# Swapping side chains on a nanobody against DNA-deoxyinosine glycosylase

The target is DNA-deoxyinosine glycosylase from Ramlibacter: MGRTDTSDAGESRSSRSFHSISRPDARVLVLGTLPGERSLACGEYYAHPQNRFWSIVGDVLGFDPLGPYEERVMQILDHRIALWDVCAAAERPGSLDTSIRTATVVSNDFSAFFAEHPEIVRVCFNGQQAAKLFLRLVRGSLPTELRCEWVTLPSTSPANAAIPFEEKRRVWAHALLNTSP

Starting nanobody, numbered sequentially along the chain: EVQLVESGGGLVQPGGSLRLSCAASGRTFVVFIMGWYRQAPGKGRELVAGIRVFSNSTGYADSVKGRFTISRDNAKNTLYLQMNSLRPEDTAVYYCAFANSYDSDYSEEDFDYWGQGTLVTVSS

In silico complex, binder last:
């Protein structure tokens, strides 16, 4: 899928997220903060070779994390999982979530998104920065009748090296698979 | 929807023991961190003990180390605080709290669910 990119002059870099991967029957939404440089260049979610998202989710859901991107996306959708990011646009000098200049953040339109995906019962934040930005910029504007569990997961980014892969896998499995009423 | 209910508080003499329990009810929810906080009259609420669900790593306020033990039920979502060698300064309302943020540092703001509290009075 193509990507949308907006560039500013000079040292200030403005990055834009790309479209969600979703179907109307999604039950779980996974949110990053803003796509990394490799992901923006490829037009693919979590494209950095050292990002553990695909290896974790493939293991949890039972598909090949090294298969073609389009097949991995179909597996996510078939398990009723949607992918997106909190920020539609933001300035980020560098590629780390901690480099995001929070005053520049434009969030995605989550009111419209949740209206189009009425079966979502859980939002999983891939990392604490995504959760903090969502709480500050988005949560207060959502309809009060929205009944959704907000869960913050350990980041799959290679920058989060302190948590062992197996612990991340167990935590992600717990959050992705435990959605029954 | 999700409710936390503490029990086990009461009046006890110095040196005595109490065991607090915290039961969760309502819909299924994800929890990564469980904790006990307390608030003495006229004071702010302070962390007493915490436990991380996936590692079982525990932490304690210095004032209770060696006297209090936090634990959880293997069936999950039930939390305990064993309080031994109680002192008058342990008198407070005790609250259980659960967080669904994996990376929390036990900051009060990170806890998503709170009980109503149970009173512990240590008096001769």
């Amino acid at each position: 899928m193509g990507r949308t990119d907006t560039s500013d002059a000079g040292e200030s870099r403005s990055s834009r997220s790309f479209h969600s991967i979703s179907r109307p029957d999604a039950r779980v939404l996974v949110l990053g903060t803003l796509p990394g440089e490799r992901s923006l260049a490829c037009g693919e979610y979590y494209a950095h070779p050292q990002n553990r998202f695909w290896s974790i989710v493939g293991d949890v859901l039972g598909f090949d994390p090294l298969g073609p991107y389009e097949e991995r996306v179909m597996q996510i959708l078939d398990h009723r999982i949607a992918l997106w990011d909190v920020c539609a646009a933001a300035e980020r000098p560098g590629s780390l979530d901690t480099s995001i200049r929070t005053a520049t953040v434009v969030s995605n339109d989550f009111s419209a998104f949740f209206a189009e995906h009425p079966e979502i019962v859980r939002v999983c934040f891939n990392g604490q920065q995504a959760a903090k930005l969502f709480l500050r910029l988005v949560r207060g504007s959502l309809p009060t009748e929205l009944r959704c569990e907000w869960v913050t997961l350990p980041s799959t980014s290679p920058a989060n090296a302190a948590i062992p892969f197996e612990e991340k896998r167990r935590v992600w499995a717990h959050a992705l698979l435990n959605t029954s009423p | 929807e999700v409710q936390l209910v503490e029990s086990g508080g009461g009046l006890v003499q110095p040196g005595g023991s109490l065991r607090l329990s915290c039961a969760a009810s309502g819909r299924t929810f994800v929890v990564f961190i469980m904790g006990w906080y307390r608030q003495a009259p006229g004071k702010g609420r302070e962390l007493v003990a915490g436990i991380r669900v996936f590692s079982n790593s525990t932490g304690y306020a210095d004032s209770v180390k060696g006297r209090f033990t936090i634990s959880r039920d293997n069936a999950k979502n039930t939390l305990y605080l064993q309080m031994n060698s109680l002192r008058p300064e342990d008198t407070a309302v005790y609250y259980c709290a659960f967080a669904n943020s994996y990376d929390s540092d036990y900051s009060e703001e990170d806890f998503d669910y709170w009980g109503q509290g149970t009173l512990v009075t240590v008096s001769s």

All structures and binding outcomes here are computed, not measured.

## 1. F29Y+F32Y+Y102F

Predicted binding is far weaker than for the starting design, which remains the incumbent (the best so far). In that design, binder Phe29 grazes the target, Phe32 sits on target Val151, Leu153 and Val171, and binder Tyr102 hydrogen-bonds to target Glu167. The variant has no reliable pose. Burying a hydroxyl at 32 or losing one at 102 could be responsible.

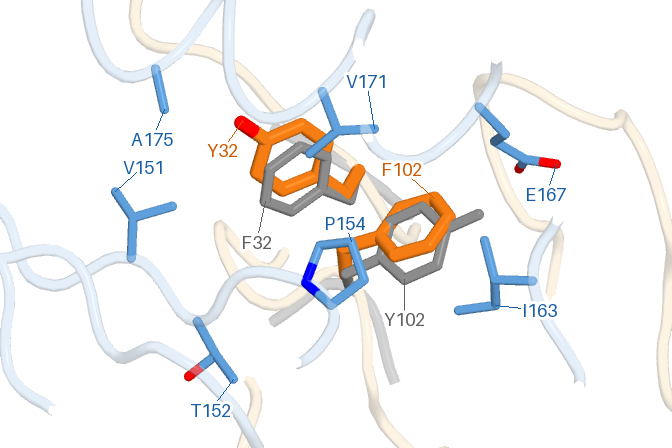
Y102F and F32Y, old side chains gray and new ones orange, with target residues including Val151, Glu167 and Val171 in blue. Dashes in these pictures mark polar contacts in a single prediction; the discussion ignores those that don't recur across predictions.

## 2. F29N+V30H+N100T

F29N+V30H+N100T: essentially no change in predicted binding, so the incumbent stays. Binder Asn29 gains hydrogen bonds to target Arg122, His174 and Asn178, but binder His30 loses valine's contacts with target Arg122 and His174. Binder Thr100 keeps asparagine's hydrogen bonds to the backbone of target Trp150 and Thr152. Gains and losses may cancel.

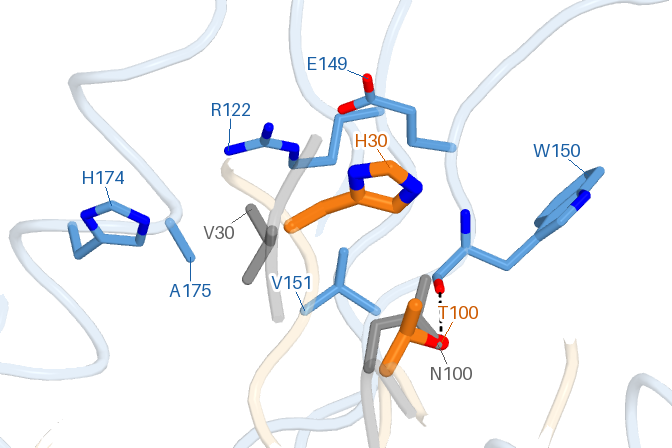
V30H and N100T beside target Glu149, Trp150 and Val151.

## 3. T28I+V30R

With this pair included, the binder is expected to underperform the incumbent badly. Binder Thr28 normally touches target Asn178, while binder Val30 nestles among target Arg122, Glu149, Val151 and His174. No trustworthy pose emerges, but a long cation beside target Arg122 is a plausible problem.

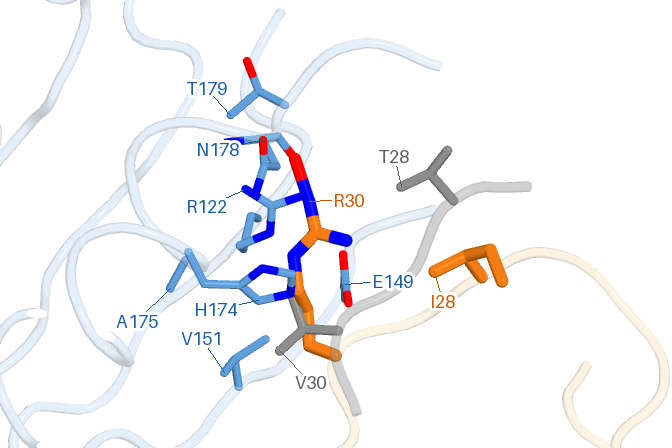
V30R and T28I near target Arg122, Glu149 and Asn178.

## 4. Y102V

The predicted consequence of Y102V is greatly weakened binding, with no dependable pose. Binder Tyr102 pairs its backbone with target Thr152, lies across Leu153, Pro154, Ile163 and Val171, and hydrogen-bonds to Glu167. Valine is probably too short to cover that hydrophobic patch, and it has no hydroxyl for the glutamate.

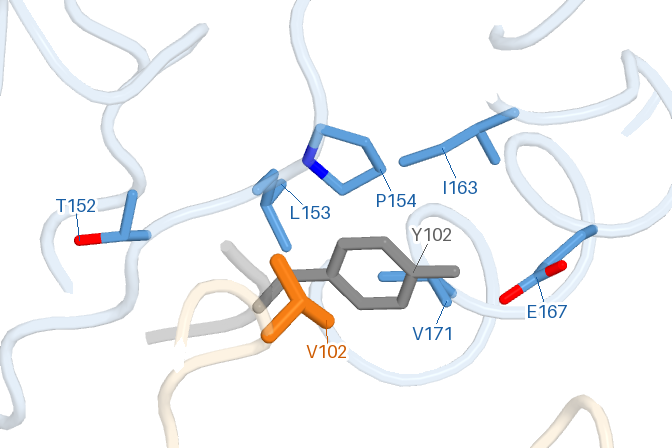
Y102V among target Pro154, Ile163, Glu167 and Val171.

## 5. R27M+F54D+N100D

Modelled binding seems far weaker than the incumbent's, and the pose is uncertain. Binder Phe54 had rested on target Arg170, Val171 and His174, whereas binder Arg27 made little contact. Losing the ring may hurt, as may a carboxylate at binder 100 facing the target backbone.

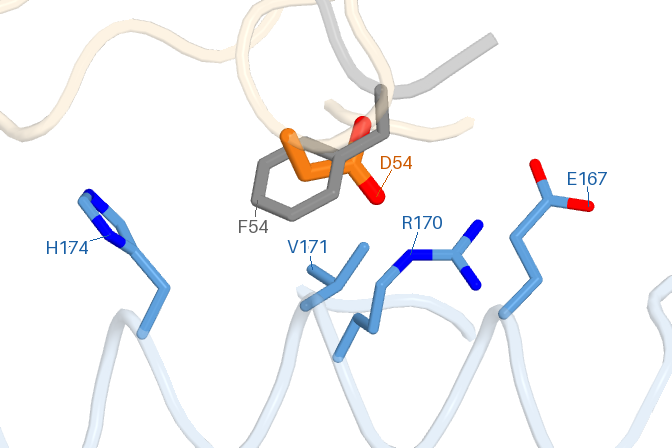
F54D beside target Arg170, Val171 and His174.

## 6. N100Y

N100Y: a much worse binder in the prediction. Binder Asn100 lies close along a target strand, hydrogen-bonding to the backbone of Trp150 and Thr152. The variant cannot be placed confidently, and a reasonable inference is that tyrosine is too bulky where the chains run so close.

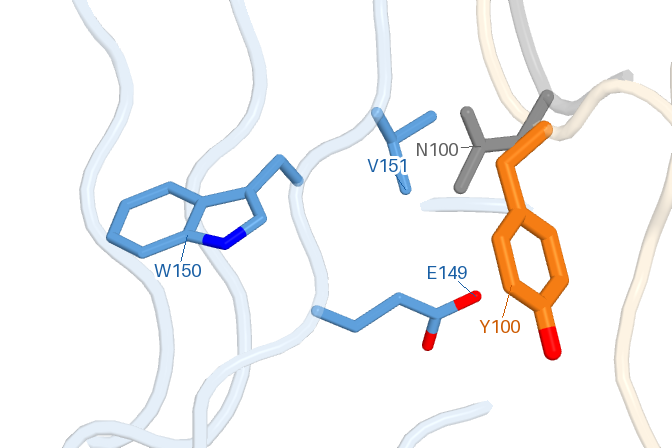
N100Y laid onto the incumbent's pose, by target Glu149, Trp150 and Val151.

## 7. F54R+S101V+Y102R

Carrying these swaps, the binder is predicted to fall far behind the incumbent, without a settled pose. Binder Ser101 hardly touched the target, but Phe54 and Tyr102 both covered the surface around target Val171. Flexible, charged arginines probably replace those rings poorly.

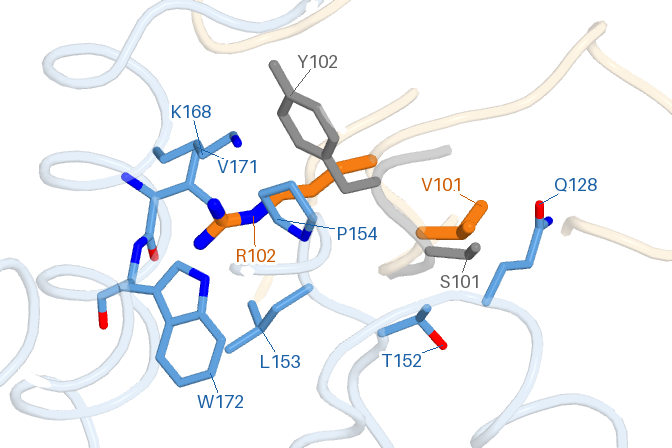
Y102R and S101V laid onto the incumbent's pose, near target Thr152, Pro154 and Lys168.

## 8. V30I+Y102Q+S104D

The computed consequence is sharply weakened binding, with no credible pose. Binder Val30 was well surrounded, and Ser104 only brushed target Gln128. Given Y102V, losing the binder's Tyr102 ring is the leading suspect, though the swaps are not separated.

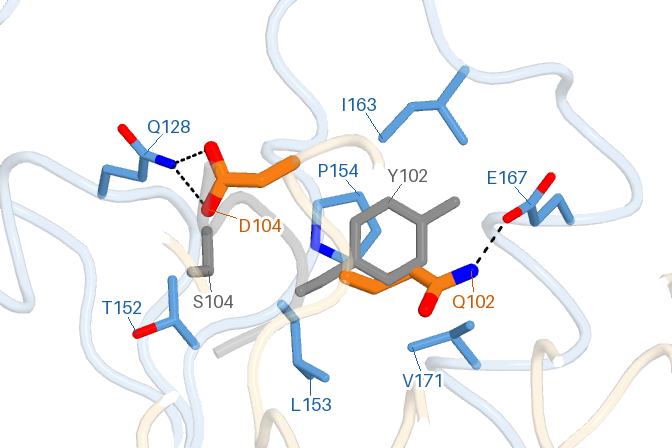
Y102Q and S104D near target Gln128, Pro154 and Glu167.

## 9. V30I+F54Y+N100K

Predicted binding strength is far below the incumbent's, and the new contacts cannot be trusted. Binder Lys100 may be too long for asparagine's place against the target strand. The extra methyl at binder 30 or hydroxyl at 54 could also contribute.

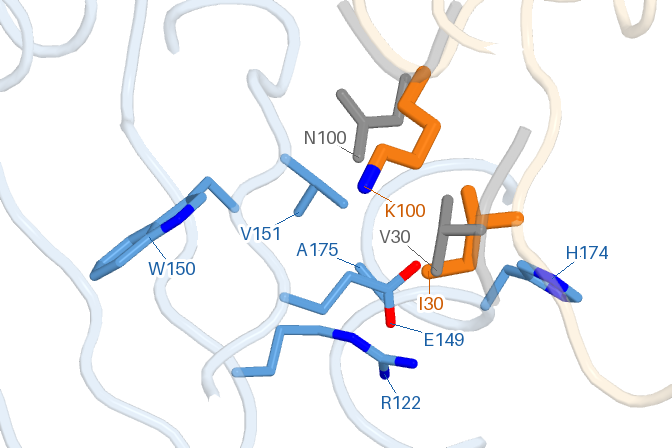
V30I and N100K beside target Glu149, Trp150 and Val151.

## 10. D103N

D103N: a worse binder as modelled, so the starting design is still the incumbent. Binder Asp103 rests against target Gln128, while asparagine scarcely reaches it. The two are similar in size, suggesting that the carboxylate's charge or hydrogen-bond acceptance matters.

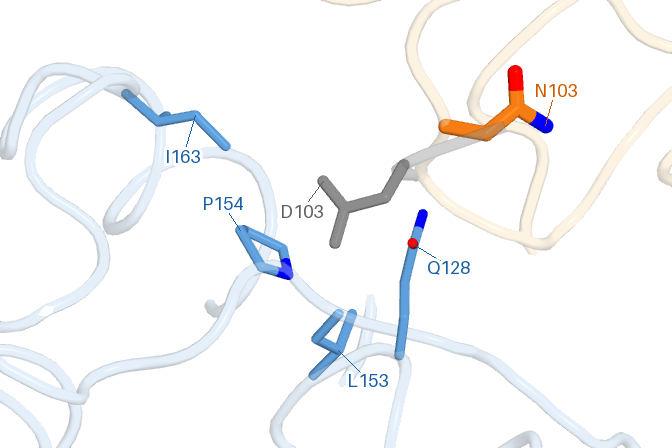
D103N near target Gln128, Pro154 and Ile163.

## 11. F29Y+S101I

With F29Y+S101I, the binder is expected to outbind the incumbent, and both swaps carry forward. Binder Ile101 settles against target Thr152, which serine only skimmed. Binder Tyr29 remains at the fringe, just brushing target Glu149 and His174. Added packing at 101 is the more visible explanation, but neither swap is tested alone.

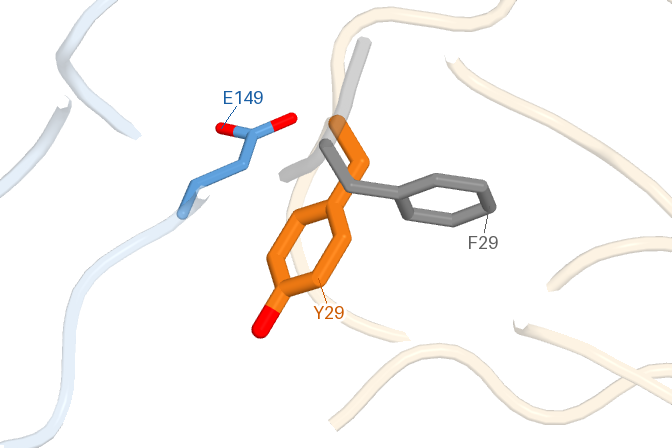
F29Y beside target Glu149.

## 12. F54W+N100A+I101T

The predicted consequence is strengthened binding, making this the new incumbent. Binder Trp54 meets the same target Arg170, Val171 and His174 with a broader ring. Binder Ala100 trades the hydrogen bond to target Trp150 for contact with Val151, retaining the backbone pairing with Thr152. Binder Thr101 touches target Gln128 as well as Thr152, and binder Asp112 gains a salt bridge to target Arg139. Any of these could help.

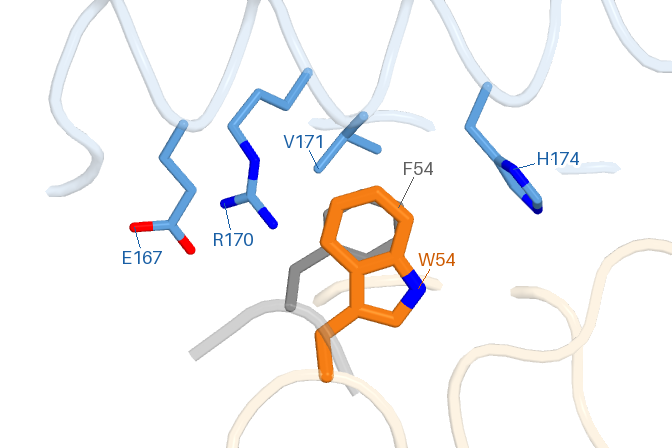
F54W against target Arg170, Val171 and His174.

## 13. V30L

Modelled binding seems stronger than the incumbent's, so V30L is kept. Binder Val30 touched target Val151 and His174, whereas leucine lies against Arg122, Glu149 and Val151. Nearby, binder Arg27 gains a salt bridge to target Glu149, despite approaching the like-charged Arg122, and binder Tyr29 gains a backbone hydrogen bond to target His174. The longer side chain may reseat the CDR1 loop, outweighing losses that include the bridge to target Arg139.

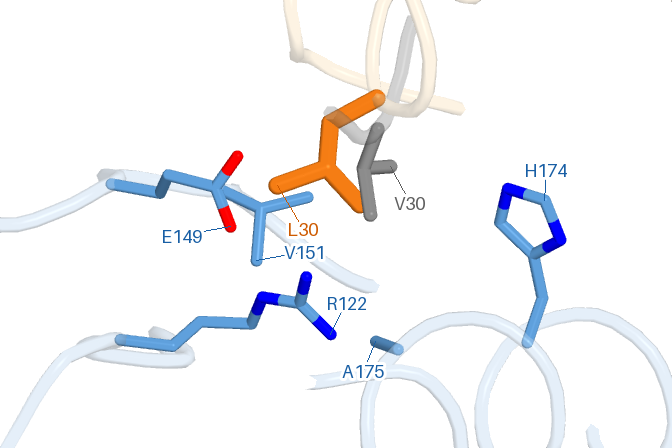
V30L among target Arg122, Glu149, Val151 and His174.

## 14. W54Y

W54Y: a far worse predicted binder, so tryptophan stays. Binder Tyr54 hydrogen-bonds to target His174 but loses contact with Arg170, while binder Tyr29 loses its own hydrogen bonds to that histidine. New polar contacts apparently cannot repay the reduced coverage and the disturbed neighbor.

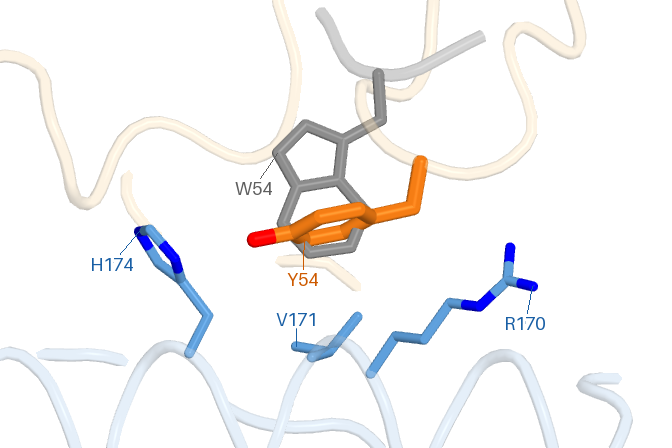
W54Y beside target Arg170, Val171 and His174.

## 15. A100P+Y102S

With these swaps, the binder is expected to trail the incumbent by a wide margin, and no convincing pose appears. Binder Ala100 and Tyr102 both pair with the backbone of target Thr152. Proline lacks an amide hydrogen and restricts the backbone, while serine removes the ring, so either could undo this anchor.

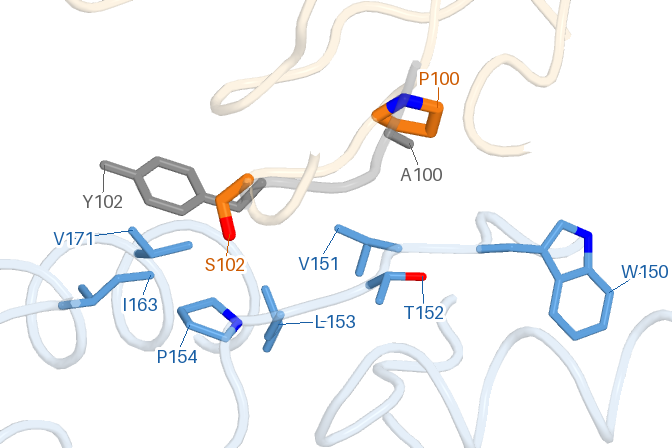
Y102S and A100P laid onto the incumbent's pose, near target Val151, Thr152 and Pro154.

## 16. Y29F+D103Y

The modelled consequence is much weaker binding, and neither swap is kept. In the incumbent, binder Tyr29 hydrogen-bonds to target His174 and Asn178, whereas phenylalanine merely grazes Glu149. Binder Tyr103 reaches target Pro154 and the Ser155 backbone but forfeits aspartate's hydrogen bonds to Gln128. Both polar losses may matter.

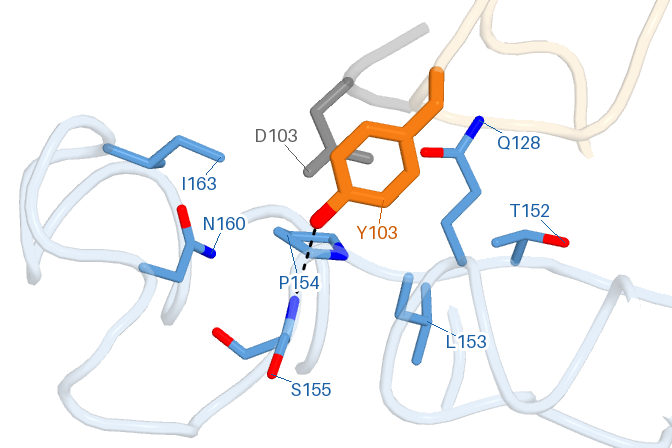
D103Y near target Gln128, Pro154 and Ser155.

## 17. L30F

Predicted binding strength is about level with the incumbent, which keeps leucine. Binder Phe30 retains the contacts with target Arg122, Glu149 and Val151 and adds His174 and Ala175. The contacts do not explain why the wider footprint brings no gain.

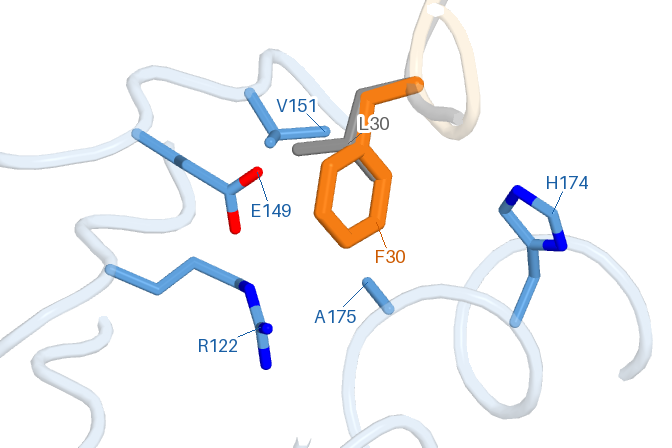
L30F among target Arg122, Val151, His174 and Ala175.

## What this target wants

The best design is variant 13, which carries F29Y+V30L+F54W+N100A+S101T and is predicted to bind far better than the start, with a confidently modelled interface.

Final sequence: EVQLVESGGGLVQPGGSLRLSCAASGRTYLVFIMGWYRQAPGKGRELVAGIRVWSNSTGYADSVKGRFTISRDNAKNTLYLQMNSLRPEDTAVYYCAFAATYDSDYSEEDFDYWGQGTLVTVSS

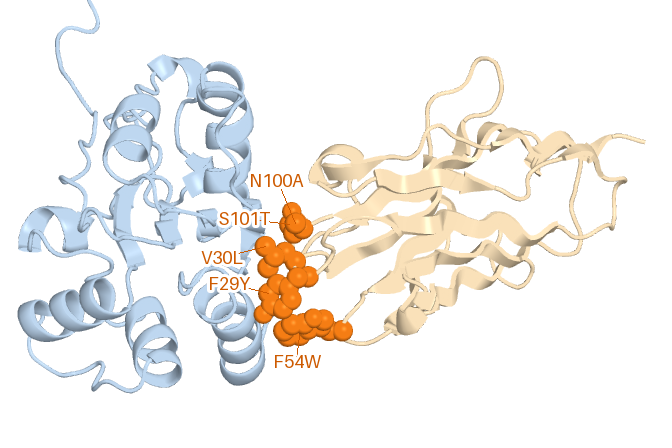
The final complex, with the target pale blue, the binder pale orange and side chains that differ from the start as orange spheres.

The predictions favor a CDR3 loop that pairs its backbone with target Thr152 through binder positions 100 and 102. They favor a compact residue at 100 (alanine, with asparagine or threonine tolerated) and tyrosine at 102, covering the hydrophobic patch and reaching target Glu167. Binder Thr101 and Asp103 engage target Gln128.

On the target helix bearing Arg170, Val171 and His174, the favored arrangement is a broad ring, binder Trp54, with Phe32 alongside and Tyr29 supplying hydrogen bonds. Binder position 30 does best with leucine or phenylalanine against target Val151.

The predictions argue against replacing binder Tyr102, putting bulk at 100, exchanging Trp54 for tyrosine or turning Asp103 into asparagine. Charged residues at binder 30, 54 or 100 also look risky, although they appear only alongside other swaps.